# Fitting a minibinder to an Acinetobacter surface adhesin

The surface our binder covers is built from helices, a stretch of strand and neighbouring loops, with nonpolar and charged side chains side by side. It belongs to a surface-adhesin E family protein from Acinetobacter bereziniae.

The target sequence is: FNCMKKFIYILGVIVFCSEAAAKSDWLEMGRTDEFNYFINVPSVKNINVYGKPIIQAWIKMEIYNDITKDGLSVGDYSLLLYHINCEDETIGLKSSTDYKSNGKTLGRSLNYTYVEMKDVIPNSIGQGILSYGCAAIEYKNSK

The starting binder, 81 residues long, is: DRRDRRDDDRRDRRDDVAAYYSKATPATASIIISLGEFPKENSGLSTADAFFASNPPALASLSIDEKAALFKLVLRFIASQ

The two are predicted to dock like this:
Amino acid sequence: FNCMKKFIYILGVIVFCSEAAAKSDWLEMGRTDEFNYFINVPSVKNINVYGKPIIQAWIKMEIYNDITKDGLSVGDYSLLLYHINCEDETIGLKSSTDYKSNGKTLGRSLNYTYVEMKDVIPNSIGQGILSYGCAAIEYKNSK
Amino acid sequence: DRRDRRDDDRRDRRDDVAAYYSKATPATASIIISLGEFPKENSGLSTADAFFASNPPALASLSIDEKAALFKLVLRFIASQ
Repeated sequence: FNCMKKFIYILGVIVFCSEAAAKSDWLEMGRTDEFNYFINVPSVKNINVYGKPIIQAWIKMEIYNDITKDGLSVGDYSLLLYHINCEDETIGLKSSTDYKSNGKTLGRSLNYTYVEMKDVIPNSIGQGILSYGCAAIEYKNSK
Repeated sequence: DRRDRRDDDRRDRRDDVAAYYSKATPATASIIISLGEFPKENSGLSTADAFFASNPPALASLSIDEKAALFKLVLRFIASQ
């Protein structure tokens, strides 16, 4: 079964599906005072950095509570690319790009040639990135 | 003064959360039952992702570490089927 958009339409064929739940949905990991953080589990994958196996994961950081006012509003977000080392239990930010809620880029991006890997703090967003990323890769490897 | 800096959040607490859920508590059992009734996707990873994205009430009250530990348990359960 599939669902395209439900708009499927009225031709009398009722193809009811919950496609929204299956597609590259962002899985909520937790919140800070201003941001809600999500991980894109389907995109988690292995990469090789200078001979070292590293896991890569996309994170969305979305404003849900506009505490700071400087042109950004609730719904605006950043997409962050993280490197994860499950053996060392470390993560590091590789890149960041900012967007308005409508998906239009703000033209700002950061990309680090050298990714500084850091230990995670329990019950922090960083722990979530590590734990979800490593669980996803473990599952993918068991296939 | 906001120094509630999560100074209680450390590796040992994460291990405690994992142990809590691995003991098949009533909450864990409820999640596994709900997962068994959830529509399957093309892959187990997609099924787990969709299940968590539906944000069932039992997930909404969990800490970050508890939710991540449960996600790992769900994936292991699916892989065992």

Every structure and binding outcome here is a computed estimate, and none has been measured. Each trial mutates the parent, meaning the best design so far, and is compared with it.

## Helices 3 and 4

Does the binder hold the target better with L75T? No, it is predicted to do far worse. In the parent, Leu75 on helix 4 rests against the target's Ala135 and Tyr139. Threonine is shorter and partly polar, so it probably covers this nonpolar patch poorly, and the variant cannot be placed reliably on the target.

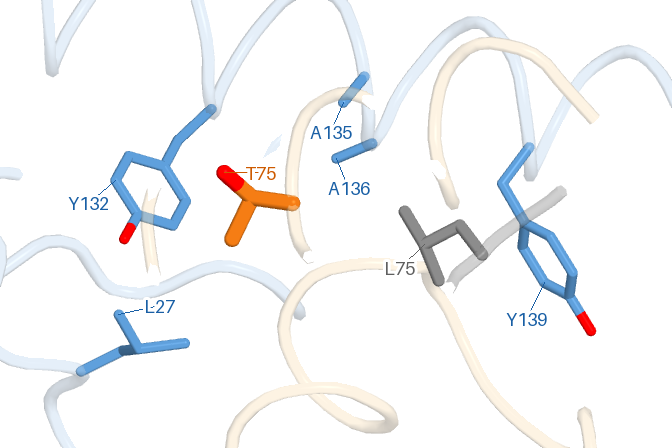
L75T laid onto the parent's pose, with the old side chain gray, the new one orange, and target residues including Ala135 and Tyr139 blue. In every panel, a dashed line is a polar contact in that particular model; the text counts only contacts that most of the models share.

After P56R, does the binder bind more or less avidly? More avidly, the prediction says. Pro56 on helix 3 has no lasting contact, whereas arginine reaches the target's Glu28 and forms a salt bridge, a likely source of the gain. The binder also shifts: its Lys67 gains a hydrogen bond to the backbone of target Met29, and its Lys72 loses a salt bridge to target Glu138. P56R is carried forward.

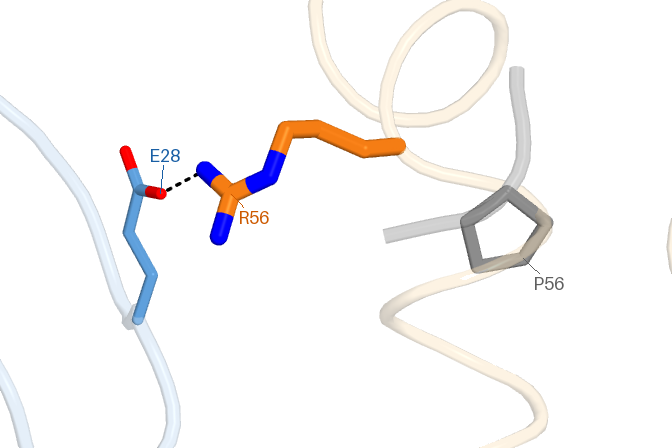
P56R beside the target's Glu28.

True or false: I64K would favor binding? False; predicted binding falls sharply. Ile64 on helix 4 nestles against the target's Gly30, Asn123, Ser124 and Ile125. Lysine presumably brings a charge into a spot suited to a nonpolar group, and no convincing complex emerges.

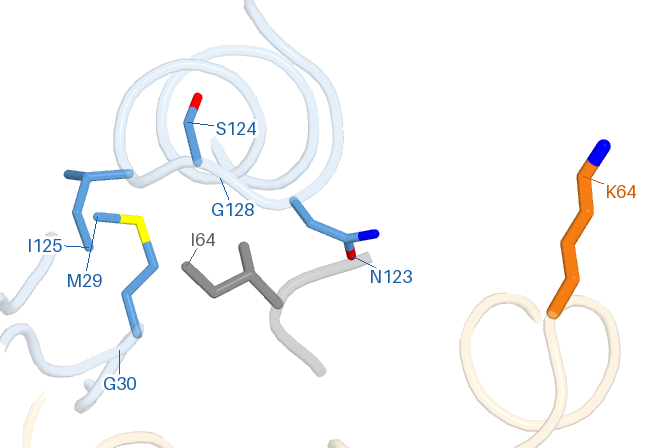
I64K laid onto the parent's pose, near target Gly30, Asn123, Ser124 and Ile125.

Should the pair L45G and R76V be avoided? Yes, modelled binding drops steeply. The parent's Leu45 on helix 3 lies against target Val41 and Tyr139, while its Arg76 on helix 4 forms a salt bridge with target Glu138. The mutations remove both nonpolar bulk and a charge, leaving the binder's placement uncertain. We cannot tell which loss matters more.

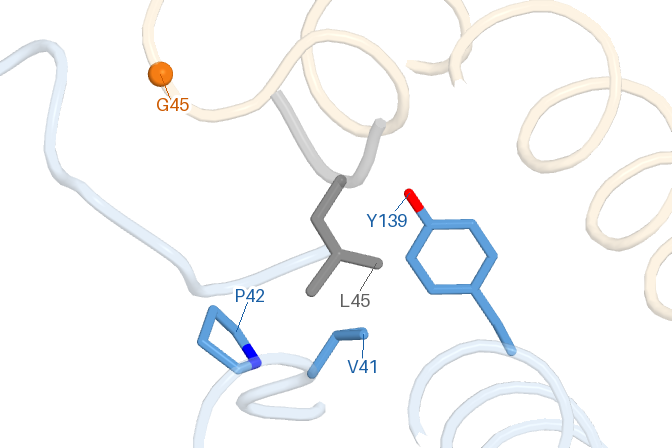
L45G laid onto the parent's pose, with target Val41, Pro42 and Tyr139.

Do K67R and F77L together bring about stronger binding? Yes, stronger binding is predicted. Both sit on helix 4. Lys67's hydrogen bond to the backbone of target Met29 goes, and arginine only brushes the target's Glu28, Met29, Gly30 and Tyr132. Binder position 77 has no regular partner before or after. The contacts do not explain the gain, and neither mutation can be credited alone. Both join the parent.

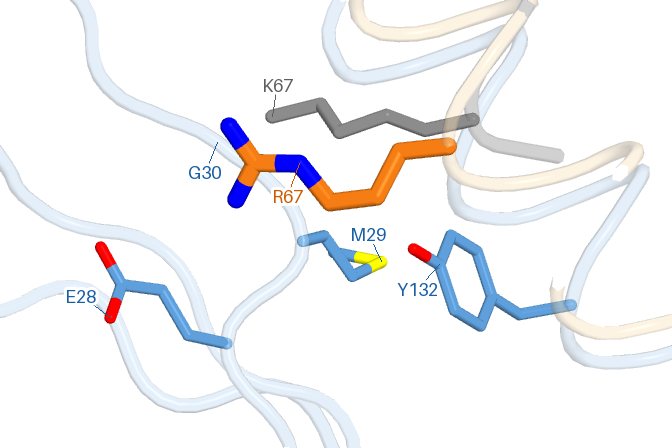
K67R with target Glu28, Met29, Gly30 and Tyr132.

Is A68F worth making? Probably not; a large loss of binding is expected. Ala68 on helix 4 sits against the target's Tyr132. A phenyl ring probably needs more room than this close approach allows, and the variant finds no dependable position.

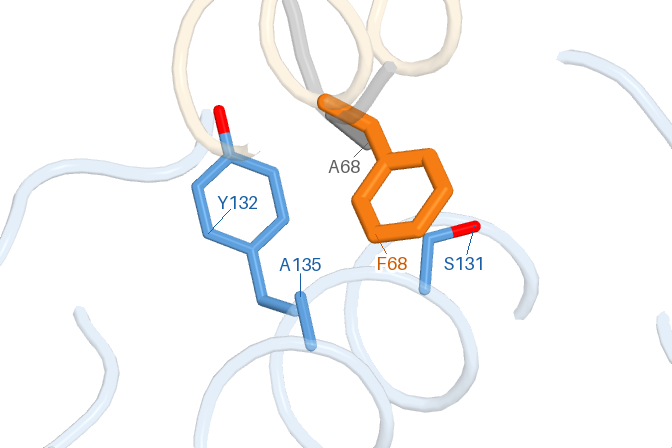
A68F with target Ser131, Tyr132 and Ala135.

## Around the target's Tyr139

Does the binder do better with L45I? No, its computed binding is worse. Leucine and isoleucine at this position both touch the target's Val41, Pro42 and Tyr139, so the list of partners offers no explanation. Perhaps isoleucine, which branches closer to the backbone, fits the helix or the patch less comfortably.

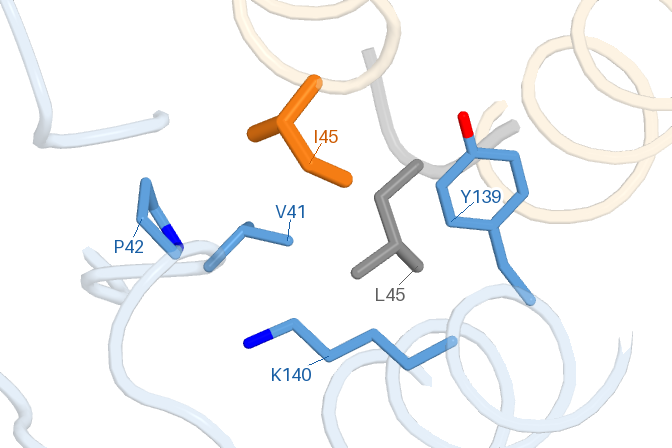
L45I with target Val41, Pro42, Tyr139 and Lys140.

With I78A, is binding tighter or looser? Much looser, by prediction. Ile78 on helix 4 leans on the target's Tyr139, while alanine merely grazes that ring and target Lys143. Lost nonpolar bulk is a plausible cause.

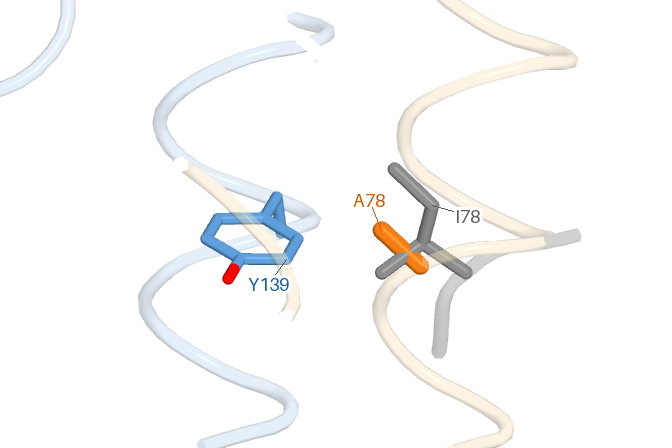
I78A beside the target's Tyr139.

## The edges of the interface

True or false: I64T would strengthen binding relative to the parent? False; it is predicted to weaken it greatly. The parent's Ile64 now contacts target Asn123, Ser124 and Ile125, and with threonine no trustworthy arrangement appears. Threonine keeps isoleucine's branching but is smaller and polar. Taken with the lysine result, this suggests that the site needs a well-fitted nonpolar side chain.

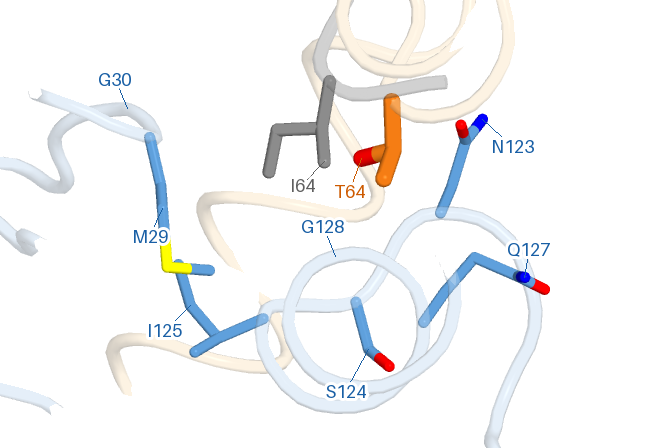
I64T among target residues including Asn123, Ser124 and Ile125.

Should we steer clear of D49L? No, it boosts predicted binding. In this parent, Asp49 on helix 3 only skims the target's Leu27. Leucine settles against target Asp25, Leu27, Val41 and Pro42. It probably helps by covering a largely nonpolar patch, and perhaps by removing a negative charge near that aspartate. D49L is carried forward.

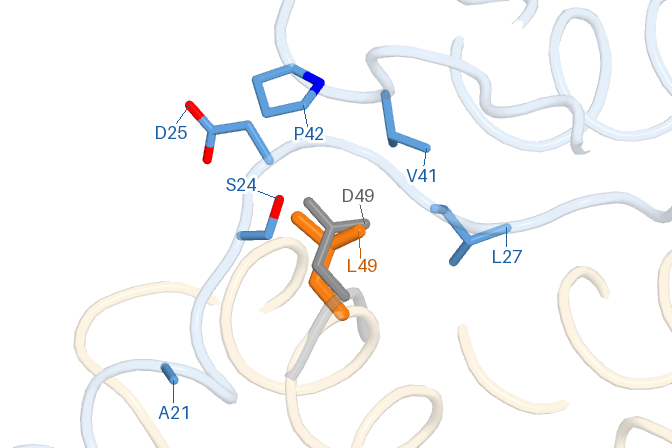
D49L among target residues including Asp25, Leu27, Val41 and Pro42.

Does I78A, made in this new parent, give stronger binding? No, modelled binding weakens greatly again. Here the binder's Ile78 hardly reaches target Tyr139, and alanine keeps no lasting contact. The binder's Leu49 also loses touch with target Asp25. So faint a direct contact seems too little to explain the loss, and Ile78 may also support the binder's own shape.

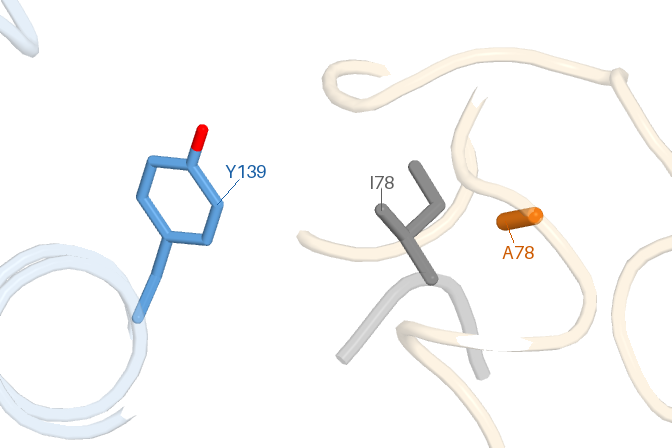
I78A with the target's Tyr139.

Would D65E be worthwhile? Probably not; binding is predicted to fall a long way. Asp65 on helix 4 lies against target Asn123, hydrogen-bonding through its own backbone and to the asparagine's backbone. Glutamate keeps the packing and the bond to the target's backbone, but loses the other. It adds contact with target Gln127, and the binder's Arg67 gains a hydrogen bond to the backbone of target Met29. Those additions apparently cannot make up for a disturbed fit at Asn123.

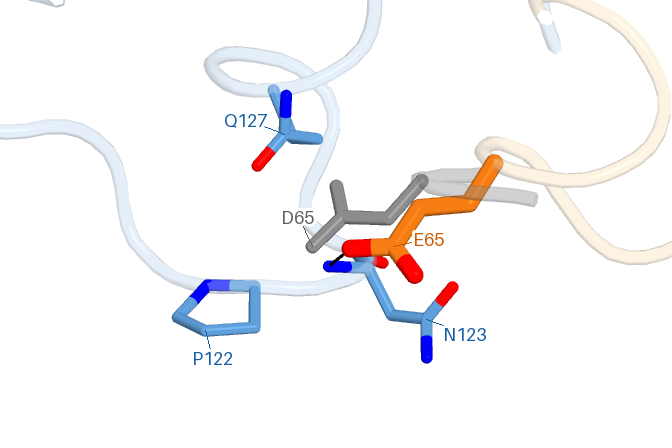
D65E with target Pro122, Asn123 and Gln127.

## Along helix 4 and across to helix 3

Does the binder grip better with E66I? No, the prediction is worse. Neither side chain at this helix 4 position keeps contact with the target, yet the variant sits differently. Direct contacts cannot explain this, though a nonpolar group at a presumably exposed site may encourage another arrangement.

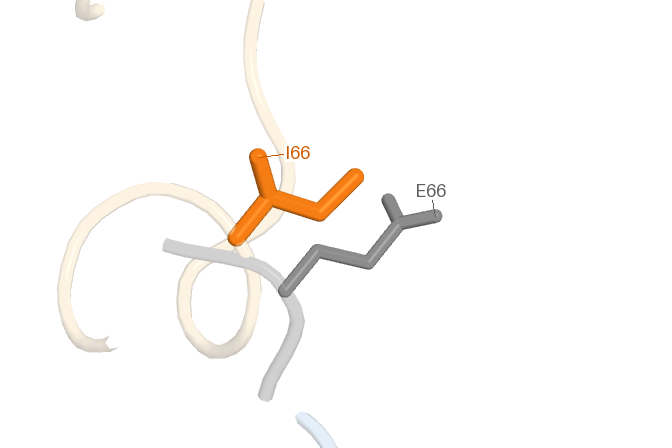
E66I, with no target residue near enough to draw.

After F52M and A79L, is binding more or less avid? Far less avid, as modelled. Phe52 on helix 3 meets target Leu27, and Ala79 on helix 4 meets target Tyr139. The double variant has no reliable placement. Losing the flat ring, crowding the tyrosine, or both could be responsible.

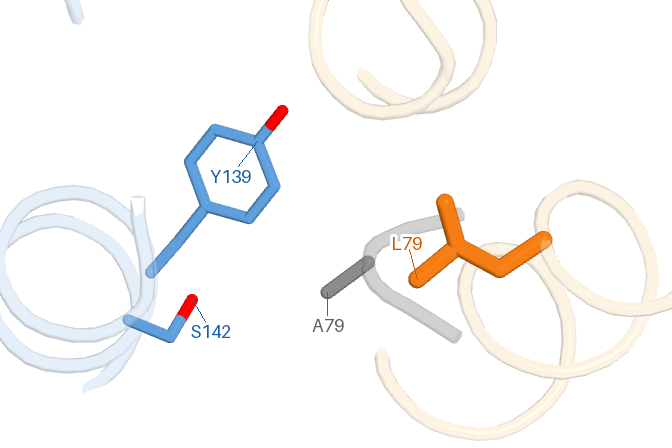
A79L laid onto the parent's pose, with target Tyr139 and Ser142.

True or false: A79P would help binding? False; it is expected to hurt badly. The parent's alanine sits against target Tyr139, whereas the proline variant yields no credible complex. Proline lacks the backbone hydrogen that a helix uses for bonding, so it may distort the end of helix 4.

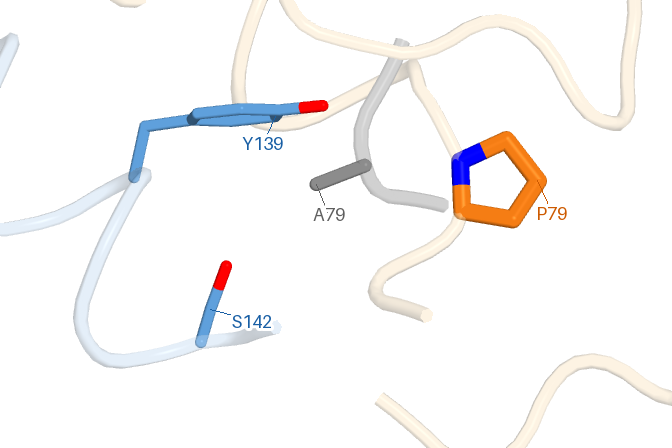
A79P laid onto the parent's pose, with target Tyr139 and Ser142.

Should E41A with K72R be avoided? Not necessarily; predicted binding is about the same. Replacing Glu41, in a binder loop, removes a salt bridge to target Lys23. On helix 4, Arg72 keeps lysine's contact with target Ala135 and adds a salt bridge to target Glu138. The effects may cancel, or both may be small. The parent stays as it is.

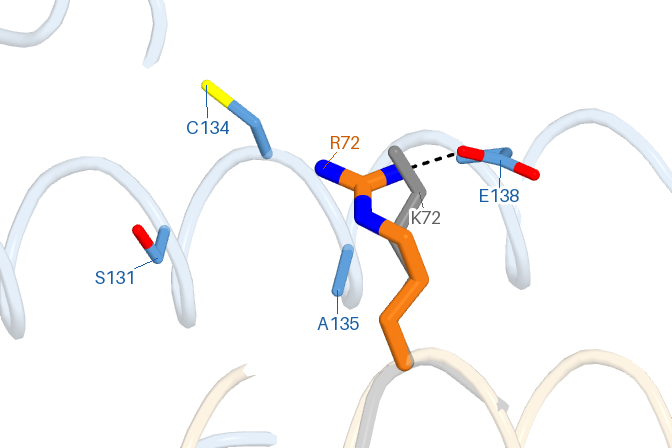
K72R with target Ser131, Cys134, Ala135 and Glu138.

## The whole interface

The best design carries D49L, P56R, K67R and F77L. Its interface is modelled with confidence, and it is predicted to bind far better than the starting binder.

Its sequence is: DRRDRRDDDRRDRRDDVAAYYSKATPATASIIISLGEFPKENSGLSTALAFFASNRPALASLSIDERAALFKLVLRLIASQ

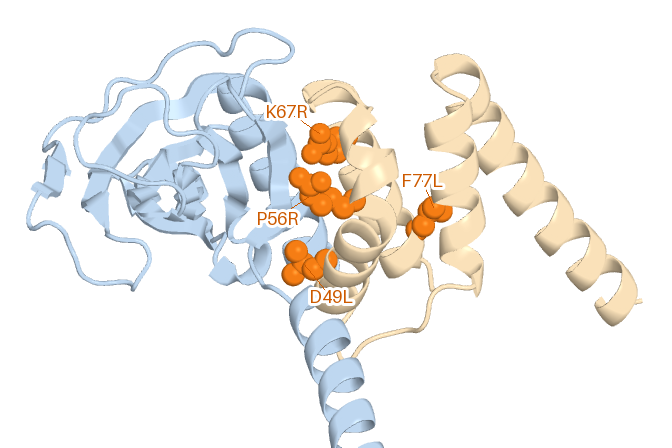
The final complex, with the target pale blue, the binder pale orange, and side chains changed from the start as orange spheres.

So what does this target want from a binder? The predictions favor a closely fitted nonpolar face. On the binder's helix 3, that means leucines at 45 and 49 and, less certainly, Phe52, covering the target's Leu27, Val41 and Pro42. On helix 4, it means Ile64 against target Asn123 to Ile125, and Leu75 and Ile78 near target Tyr139. The binder's Phe71 belongs to this face too, though no trial tests it. Small alanines are favored at binder positions 68 and 79, facing the target's tyrosines.

Around that face, the predictions favor binder Arg56 opposite target Glu28 and binder Asp65 at target Asn123. The binder's Arg76 pairs with target Glu138, but like Arg67 and Leu77 it is never tested alone.

The predictions argue against shrinking the large nonpolar side chains or making them polar, and against a bulky ring at binder position 68, proline at 79 or isoleucine at 66. Even conservative swaps such as L45I and D65E cost predicted binding, so shape appears to matter alongside chemical class.